The target is a bacterial PIN domain-containing protein, and the binder is a nanobody. The site consists of two helical stretches of the target and the loop that follows each.

Target sequence: MDILLDTHVLLWWLSDDPRLSAKARNLIADPANAITVSAATAWEIAIKQGLGKLMFDGDLEQAVREQDFQMLPITFAHTAQIGQLPEIHRDPFDRMLVAQARSENLALLSADPHVARYPVNVIEP

Starting nanobody: QLQLVESGGGLVQAGGSMRLSCAASRNIIVEGMGWHRQAPGKQRELVAKIRSVGTEYADSVKGRFTISRDNTKNTVYLQMNSLKVEDTAVYYCAAQGFGGGYDYWGQGTQVTVSS

Structure prediction before any mutation:
Amino acid sequence: MDILLDTHVLLWWLSDDPRLSAKARNLIADPANAITVSAATAWEIAIKQGLGKLMFDGDLEQAVREQDFQMLPITFAHTAQIGQLPEIHRDPFDRMLVAQARSENLALLSADPHVARYPVNVIEP
Amino acid sequence: QLQLVESGGGLVQAGGSMRLSCAASRNIIVEGMGWHRQAPGKQRELVAKIRSVGTEYADSVKGRFTISRDNTKNTVYLQMNSLKVEDTAVYYCAAQGFGGGYDYWGQGTQVTVSS
Repeated sequence: MDILLDTHVLLWWLSDDPRLSAKARNLIADPANAITVSAATAWEIAIKQGLGKLMFDGDLEQAVREQDFQMLPITFAHTAQIGQLPEIHRDPFDRMLVAQARSENLALLSADPHVARYPVNVIEP
Repeated sequence: QLQLVESGGGLVQAGGSMRLSCAASRNIIVEGMGWHRQAPGKQRELVAKIRSVGTEYADSVKGRFTISRDNTKNTVYLQMNSLKVEDTAVYYCAAQGFGGGYDYWGQGTQVTVSS
């Protein structure tokens, strides 16, 4: 299964946070699954650090590579998909993740109930 | 899981200085970190908080205490200067996960300030 992580799921995984369920941990840890992290998540993390909402020790790119996760850049094709999404909520990072999941045919691992309303395969963490 | 271990506490004369350390068991990925204290018969109170941007101090310690961190050692410090007898307490390191409140607590270290 090809899985895209939302920002909270990535951070919970990297911090071994108990809010990440055993089911979600098993999906992320399963070598049969390809785990992907978006540049949109990297951008959101940088914003949260600048706002004082996140302390992240270390290099995010290195942490992602050490997990053998794939890094997904944002492309013009991804941005073009944004305008086709229903107006369910206004979080630009979530909407980019939804657009990328649709474009790249990925399941999206996310706890956000607004994300679950989009026409993508959403897995609860 | 993130585990926090305090060190550096002990006995110190009034007017003296002391540095507390809080070692994290893994890379720090949290909303913020801080120090709390609990004196005998009193409620636990915030002493100092550090985030990726900015620090915050209780009024009773402003100008005397400094919170800082060392990114290379996964460690947060509390430098305590001009100590007073009323600073006597058990000092706890804490980390705030996403969603507010403090989710992770150390076991505490005793600081005793004698006259």

Residues are numbered sequentially along each chain, not by an antibody scheme. All structures and outcomes here are computed, and none has been measured experimentally.

In the starting model, the nanobody's CDR1 loop runs along target M55 to D57, its CDR2 meets the turn around target G50, and its CDR3 rests against target H8, L11 and W12.

## Step 1: I28L

Is the I28L variant an improvement over the starting design?

Result: Yes, a large predicted improvement, and it is carried forward. In CDR1, L28 keeps isoleucine's backbone-to-backbone hydrogen bond with target D57, and its backbone makes a further bond to that residue. CDR3 also gains contacts with target W12, P18 and R19. Leucine branches farther from the backbone than isoleucine, which may let the loop settle better.

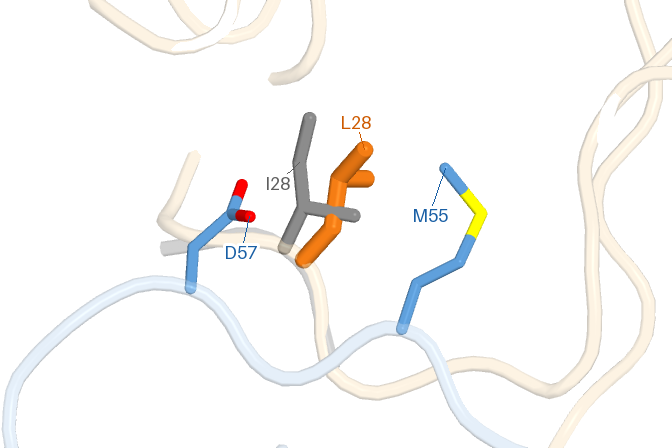
I28L beside target M55 and D57, with the old side chain gray, the new one orange and target residues blue. The close-ups each come from a single predicted structure, whose polar contacts are dashed; some don't hold up in repeat predictions, and the text doesn't count them.

## Step 2: I29V and G32R

Should I29V with G32R be considered a gain-of-binding variant?

Result: No, it is predicted to lose much binding. Binder I29 lies against target L11, L14, S15 and F56, and the shorter valine no longer reaches L14. Binder position 32 only grazes target M55 as either glycine or arginine. Reduced nonpolar packing is a plausible cause, but the substitutions are not tested separately.

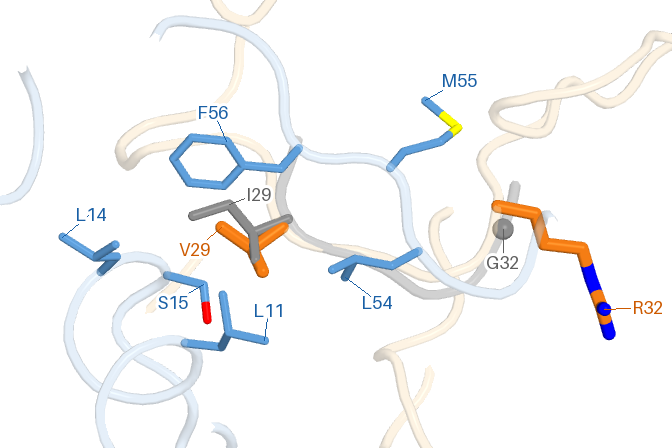
I29V and G32R with target L11, L14, M55 and F56.

## Step 3: G32V and Y104H

What do G32V and Y104H do to complex formation?

Result: It is predicted to be strongly disfavoured. Beforehand, binder G32 sits at the edge of target M55, and Y104 in CDR3 hydrogen-bonds to target D17. The variant cannot be placed reliably, so there are no new contacts to compare.

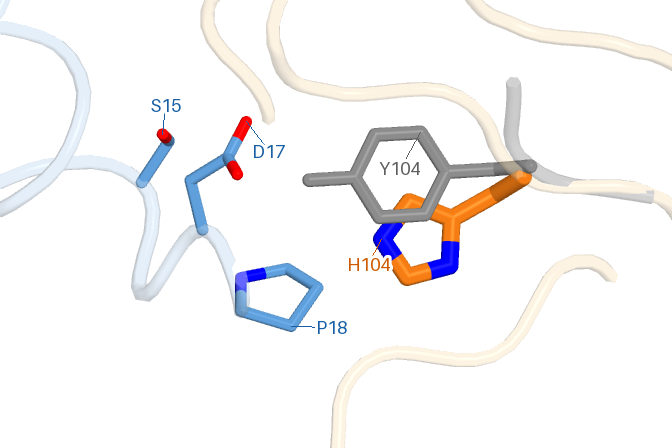
Y104H laid onto the earlier design's pose, near target S15, D17 and P18.

## Step 4: F98L and G100A

Would one anticipate F98L with G100A to bind less well than the best design so far?

Result: Yes, weaker binding is predicted. In CDR3, leucine contacts target L11 and W12 but gives up phenylalanine's reach to H8, K48 and L54. Alanine loses the hydrogen bond from the glycine backbone to target R19. Either loss could matter.

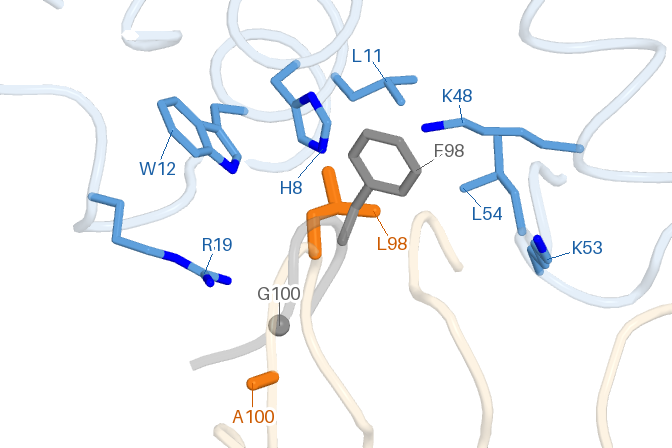
F98L and G100A with target H8, L11, W12 and R19.

## Step 5: R26H and S52K

Do R26H and S52K damage binding?

Result: They do; predicted binding suffers badly, and no dependable complex emerges. Binder R26 normally hydrogen-bonds to the backbone of target S15, and binder S52 to that of target Q49, G52 and L54. A long lysine probably cannot fit where the small serine does, though the histidine may also contribute.

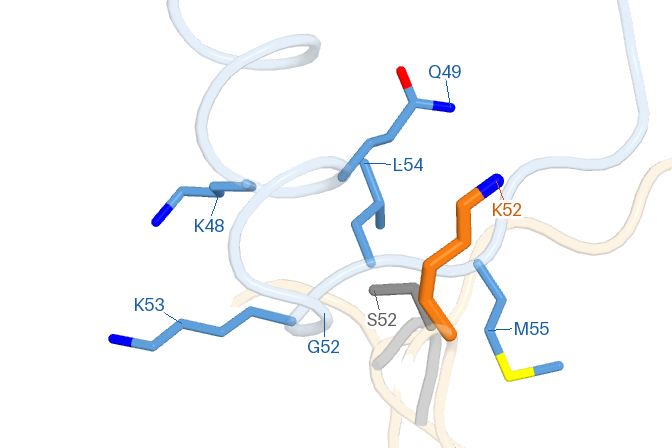
S52K with target Q49, G52, L54 and M55.

## Step 6: L28W and V53N

Does L28W with V53N improve on the best design so far?

Result: No, it is predicted to be a large setback. Tryptophan leans on target M55 and D57 but loses the backbone pairing with D57. In CDR2, asparagine trades valine's contact with target G50 for packing and a hydrogen bond at target L51. Several CDR3 contacts also vanish, suggesting a wider disturbance.

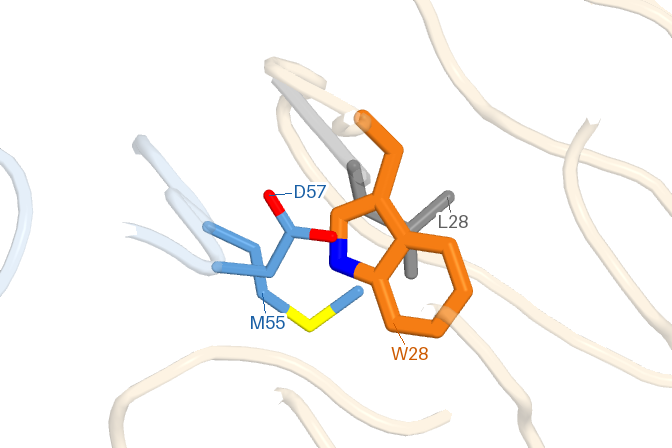
L28W beside target M55 and D57.

## Step 7: R51T

Should R51T be considered a gain-of-binding variant?

Result: Yes, it is predicted to gain binding, and it joins I28L in the best design so far. Arginine and threonine both rest on target G52, while binder V53 now reaches target L51 and binder E31 meets target K53. The smaller, uncharged residue may let CDR2 sit more snugly on this turn.

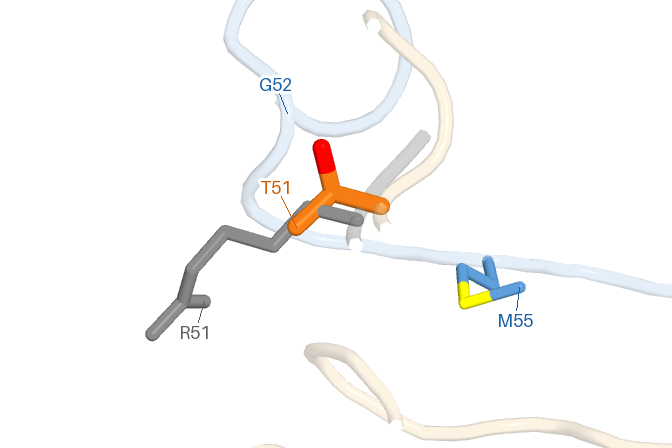
R51T near target G52 and M55.

## Step 8: S52L and Y104D

How do S52L and Y104D affect complex formation?

Result: It is predicted to be heavily disfavoured, with no trustworthy placement of the nanobody. Leucine lacks the hydroxyl that binder S52 offers the backbone of target Q49 and L54. Aspartate replaces tyrosine's hydrogen bond to target D17 with a potentially repulsive negative charge. Both substitutions could hurt.

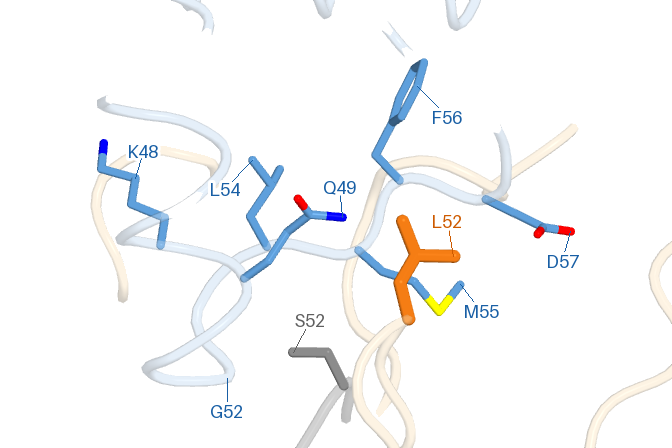
S52L with target Q49, G52, L54 and M55.

## Step 9: L28H and F98Y

Would one expect L28H with F98Y to bind less well than the best design so far?

Result: Yes, much weaker binding is expected. Histidine loses leucine's hydrogen bonds to target D57, and neighbouring CDR1 contacts slip. Tyrosine retains much of phenylalanine's packing and adds a hydrogen bond to target K48. This points toward binder position 28, without isolating it.

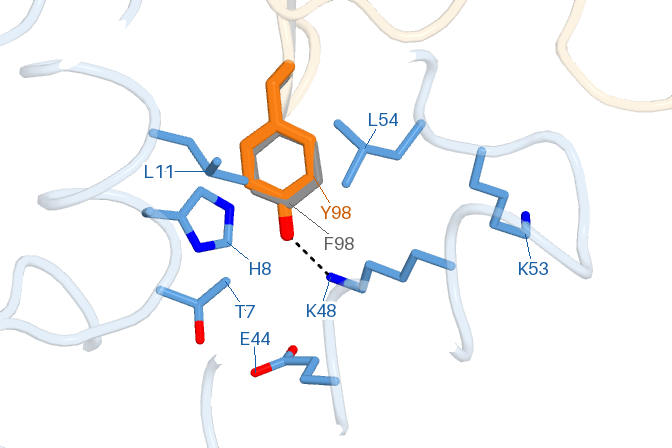
F98Y with target H8, L11, K48 and L54.

## Step 10: Y104N

Does Y104N damage binding?

Result: It does; modelled binding suffers. Tyrosine's hydrogen bond to target D17 disappears, and asparagine finds no lasting contact. Elsewhere, CDR3 loses contacts with target W12 and R19. Asparagine can form hydrogen bonds too, but is probably too short to span this gap.

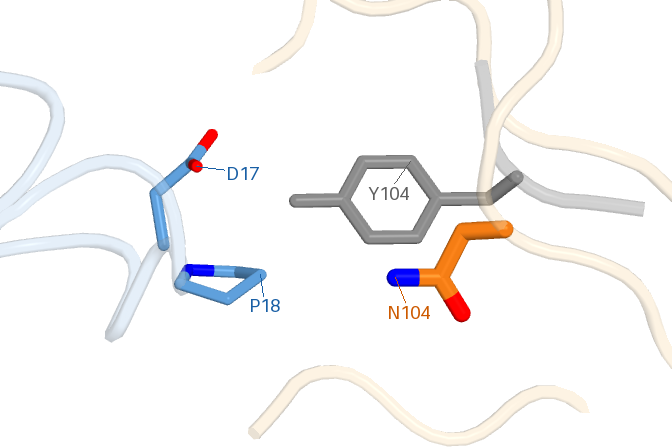
Y104N near target D17 and P18.

## Step 11: F98R

Is F98R an improvement over the best design so far?

Result: No, predicted binding is far worse. Phenylalanine covers target T7, H8, L11, K48 and L54. With arginine, the nanobody docks differently, and the new side chain bonds to the backbone of target E104 instead. The original, largely nonpolar patch probably accommodates a charged group poorly.

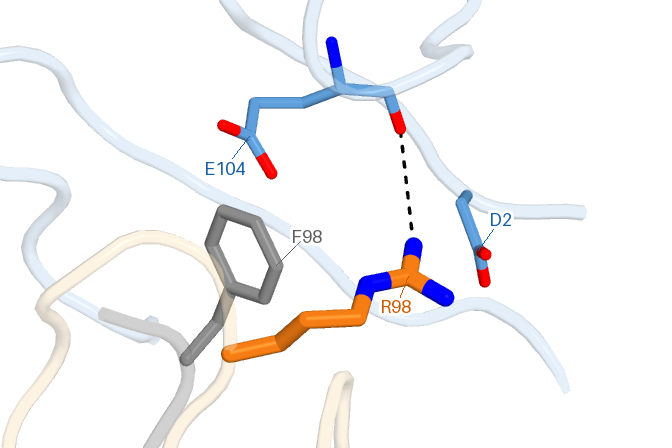
F98R near target D2 and E104, with the old binder laid onto the new pose.

## Step 12: L28R and I29N

Does L28R with I29N count as a gain-of-binding variant?

Result: No, it loses predicted binding heavily, and its position on the target is uncertain. The substitutions replace binder L28, whose backbone holds target D57, and binder I29, which nestles among target L11, L14 and F56. Polar asparagine seems ill suited to that greasy surface, although the arginine may share responsibility.

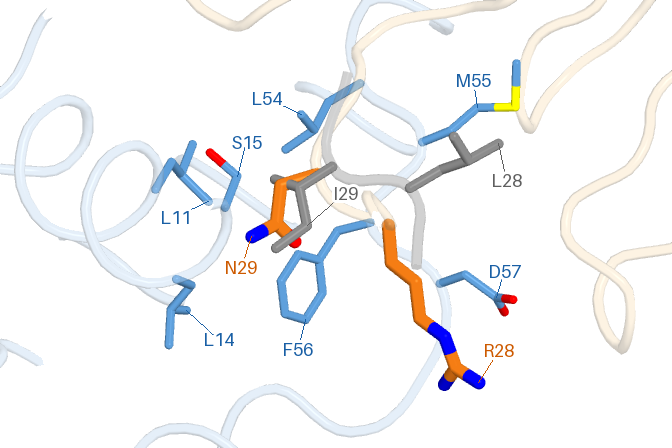
L28R and I29N with target L11, L14, F56 and D57.

## Step 13: I29P and I50E

What happens to complex formation with I29P and I50E?

Result: It is predicted to be strongly disfavoured, and no convincing arrangement is found. Proline could kink CDR1 and forfeit isoleucine's packing around target L14 and F56. Binder I50 only brushes target M55, but a charge there might unsettle CDR2 itself.

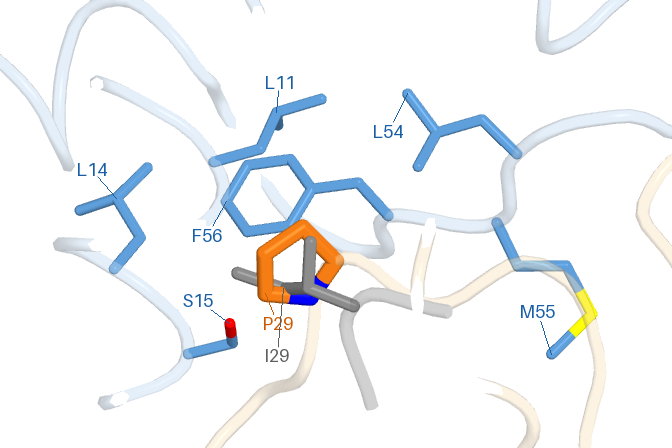
I29P with target L11, L14, S15 and F56.

## Step 14: F98V and Y102W

Would one anticipate F98V with Y102W to bind less well than the best design so far?

Result: No; better binding is predicted, and both substitutions are kept. Valine covers less than phenylalanine but sits against target H8, L11 and W12, retaining the backbone hydrogen bond to W12. Tryptophan gives up tyrosine's contacts with target P18 and R19, while binder D103 gains a salt bridge to target R19. A rearranged CDR3 may repay the lost packing through this charge pair, but neither substitution can be credited alone.

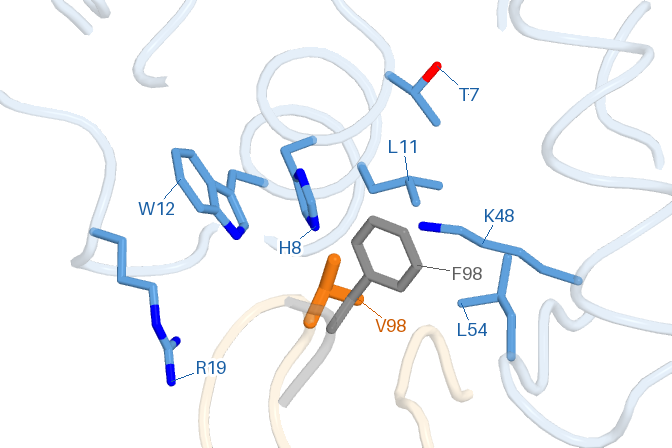
F98V with target H8, L11, W12 and R19.

## Step 15: V53S

Does V53S harm binding?

Result: It does; predicted binding weakens. Valine lies across target G50, L51 and G52, whereas serine scarcely reaches them. This glycine-rich turn seems to reward a nonpolar side chain large enough to cover it.

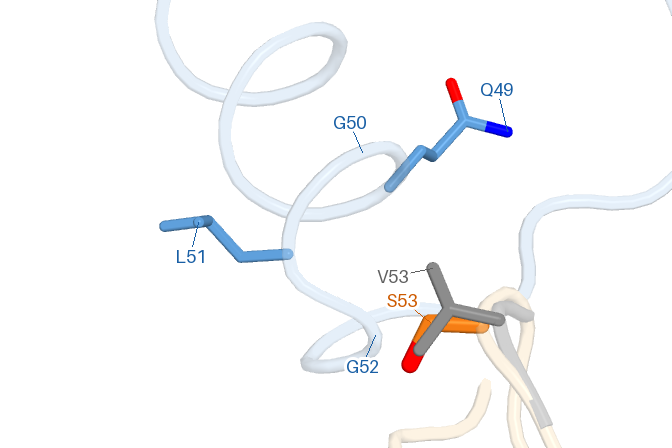
V53S beside target G50, L51 and G52.

## Step 16: L28S

Is L28S an improvement over the best design so far?

Result: No, it is predicted to be far worse. Serine loses leucine's hydrogen bonds to target D57 and merely skims target M55 to D57. Those bonds come from the binder's backbone, so the side chain probably matters by holding CDR1 in shape.

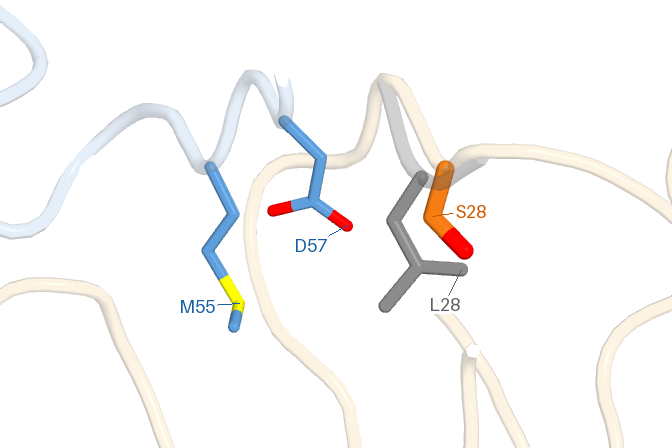
L28S near target M55 and D57.

## What this target wants

The best design overall carries I28L, R51T, F98V and Y102W. It is predicted to bind far better than the start, with a confidently modelled interface.

Final nanobody: QLQLVESGGGLVQAGGSMRLSCAASRNLIVEGMGWHRQAPGKQRELVAKITSVGTEYADSVKGRFTISRDNTKNTVYLQMNSLKVEDTAVYYCAAQGVGGGWDYWGQGTQVTVSS

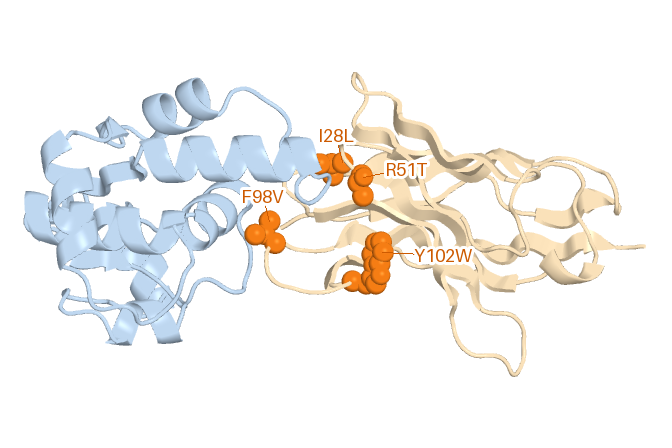
The final complex, with the target pale blue, the binder pale orange and the side chains that differ from the start as orange spheres.

The predictions favour a CDR1 whose backbone pairs with target M55 and D57, with leucine at binder position 28 and isoleucine at 29 filling the nearby nonpolar patch. In CDR2, they favour a compact threonine at 51, a small serine at 52 to bond with the target backbone, and a nonpolar valine at 53. In CDR3, they favour a nonpolar residue at 98, best as valine alongside W102, with binder D103 meeting target R19 and binder Y104 reaching target D17.

Single substitutions argue against serine at binder position 28 or 53, arginine at 98 and asparagine at 104. Shortened or polar residues and proline at 29, bulk at 52 and replacement of binder G32 also look unfavourable, though that evidence comes only from paired substitutions.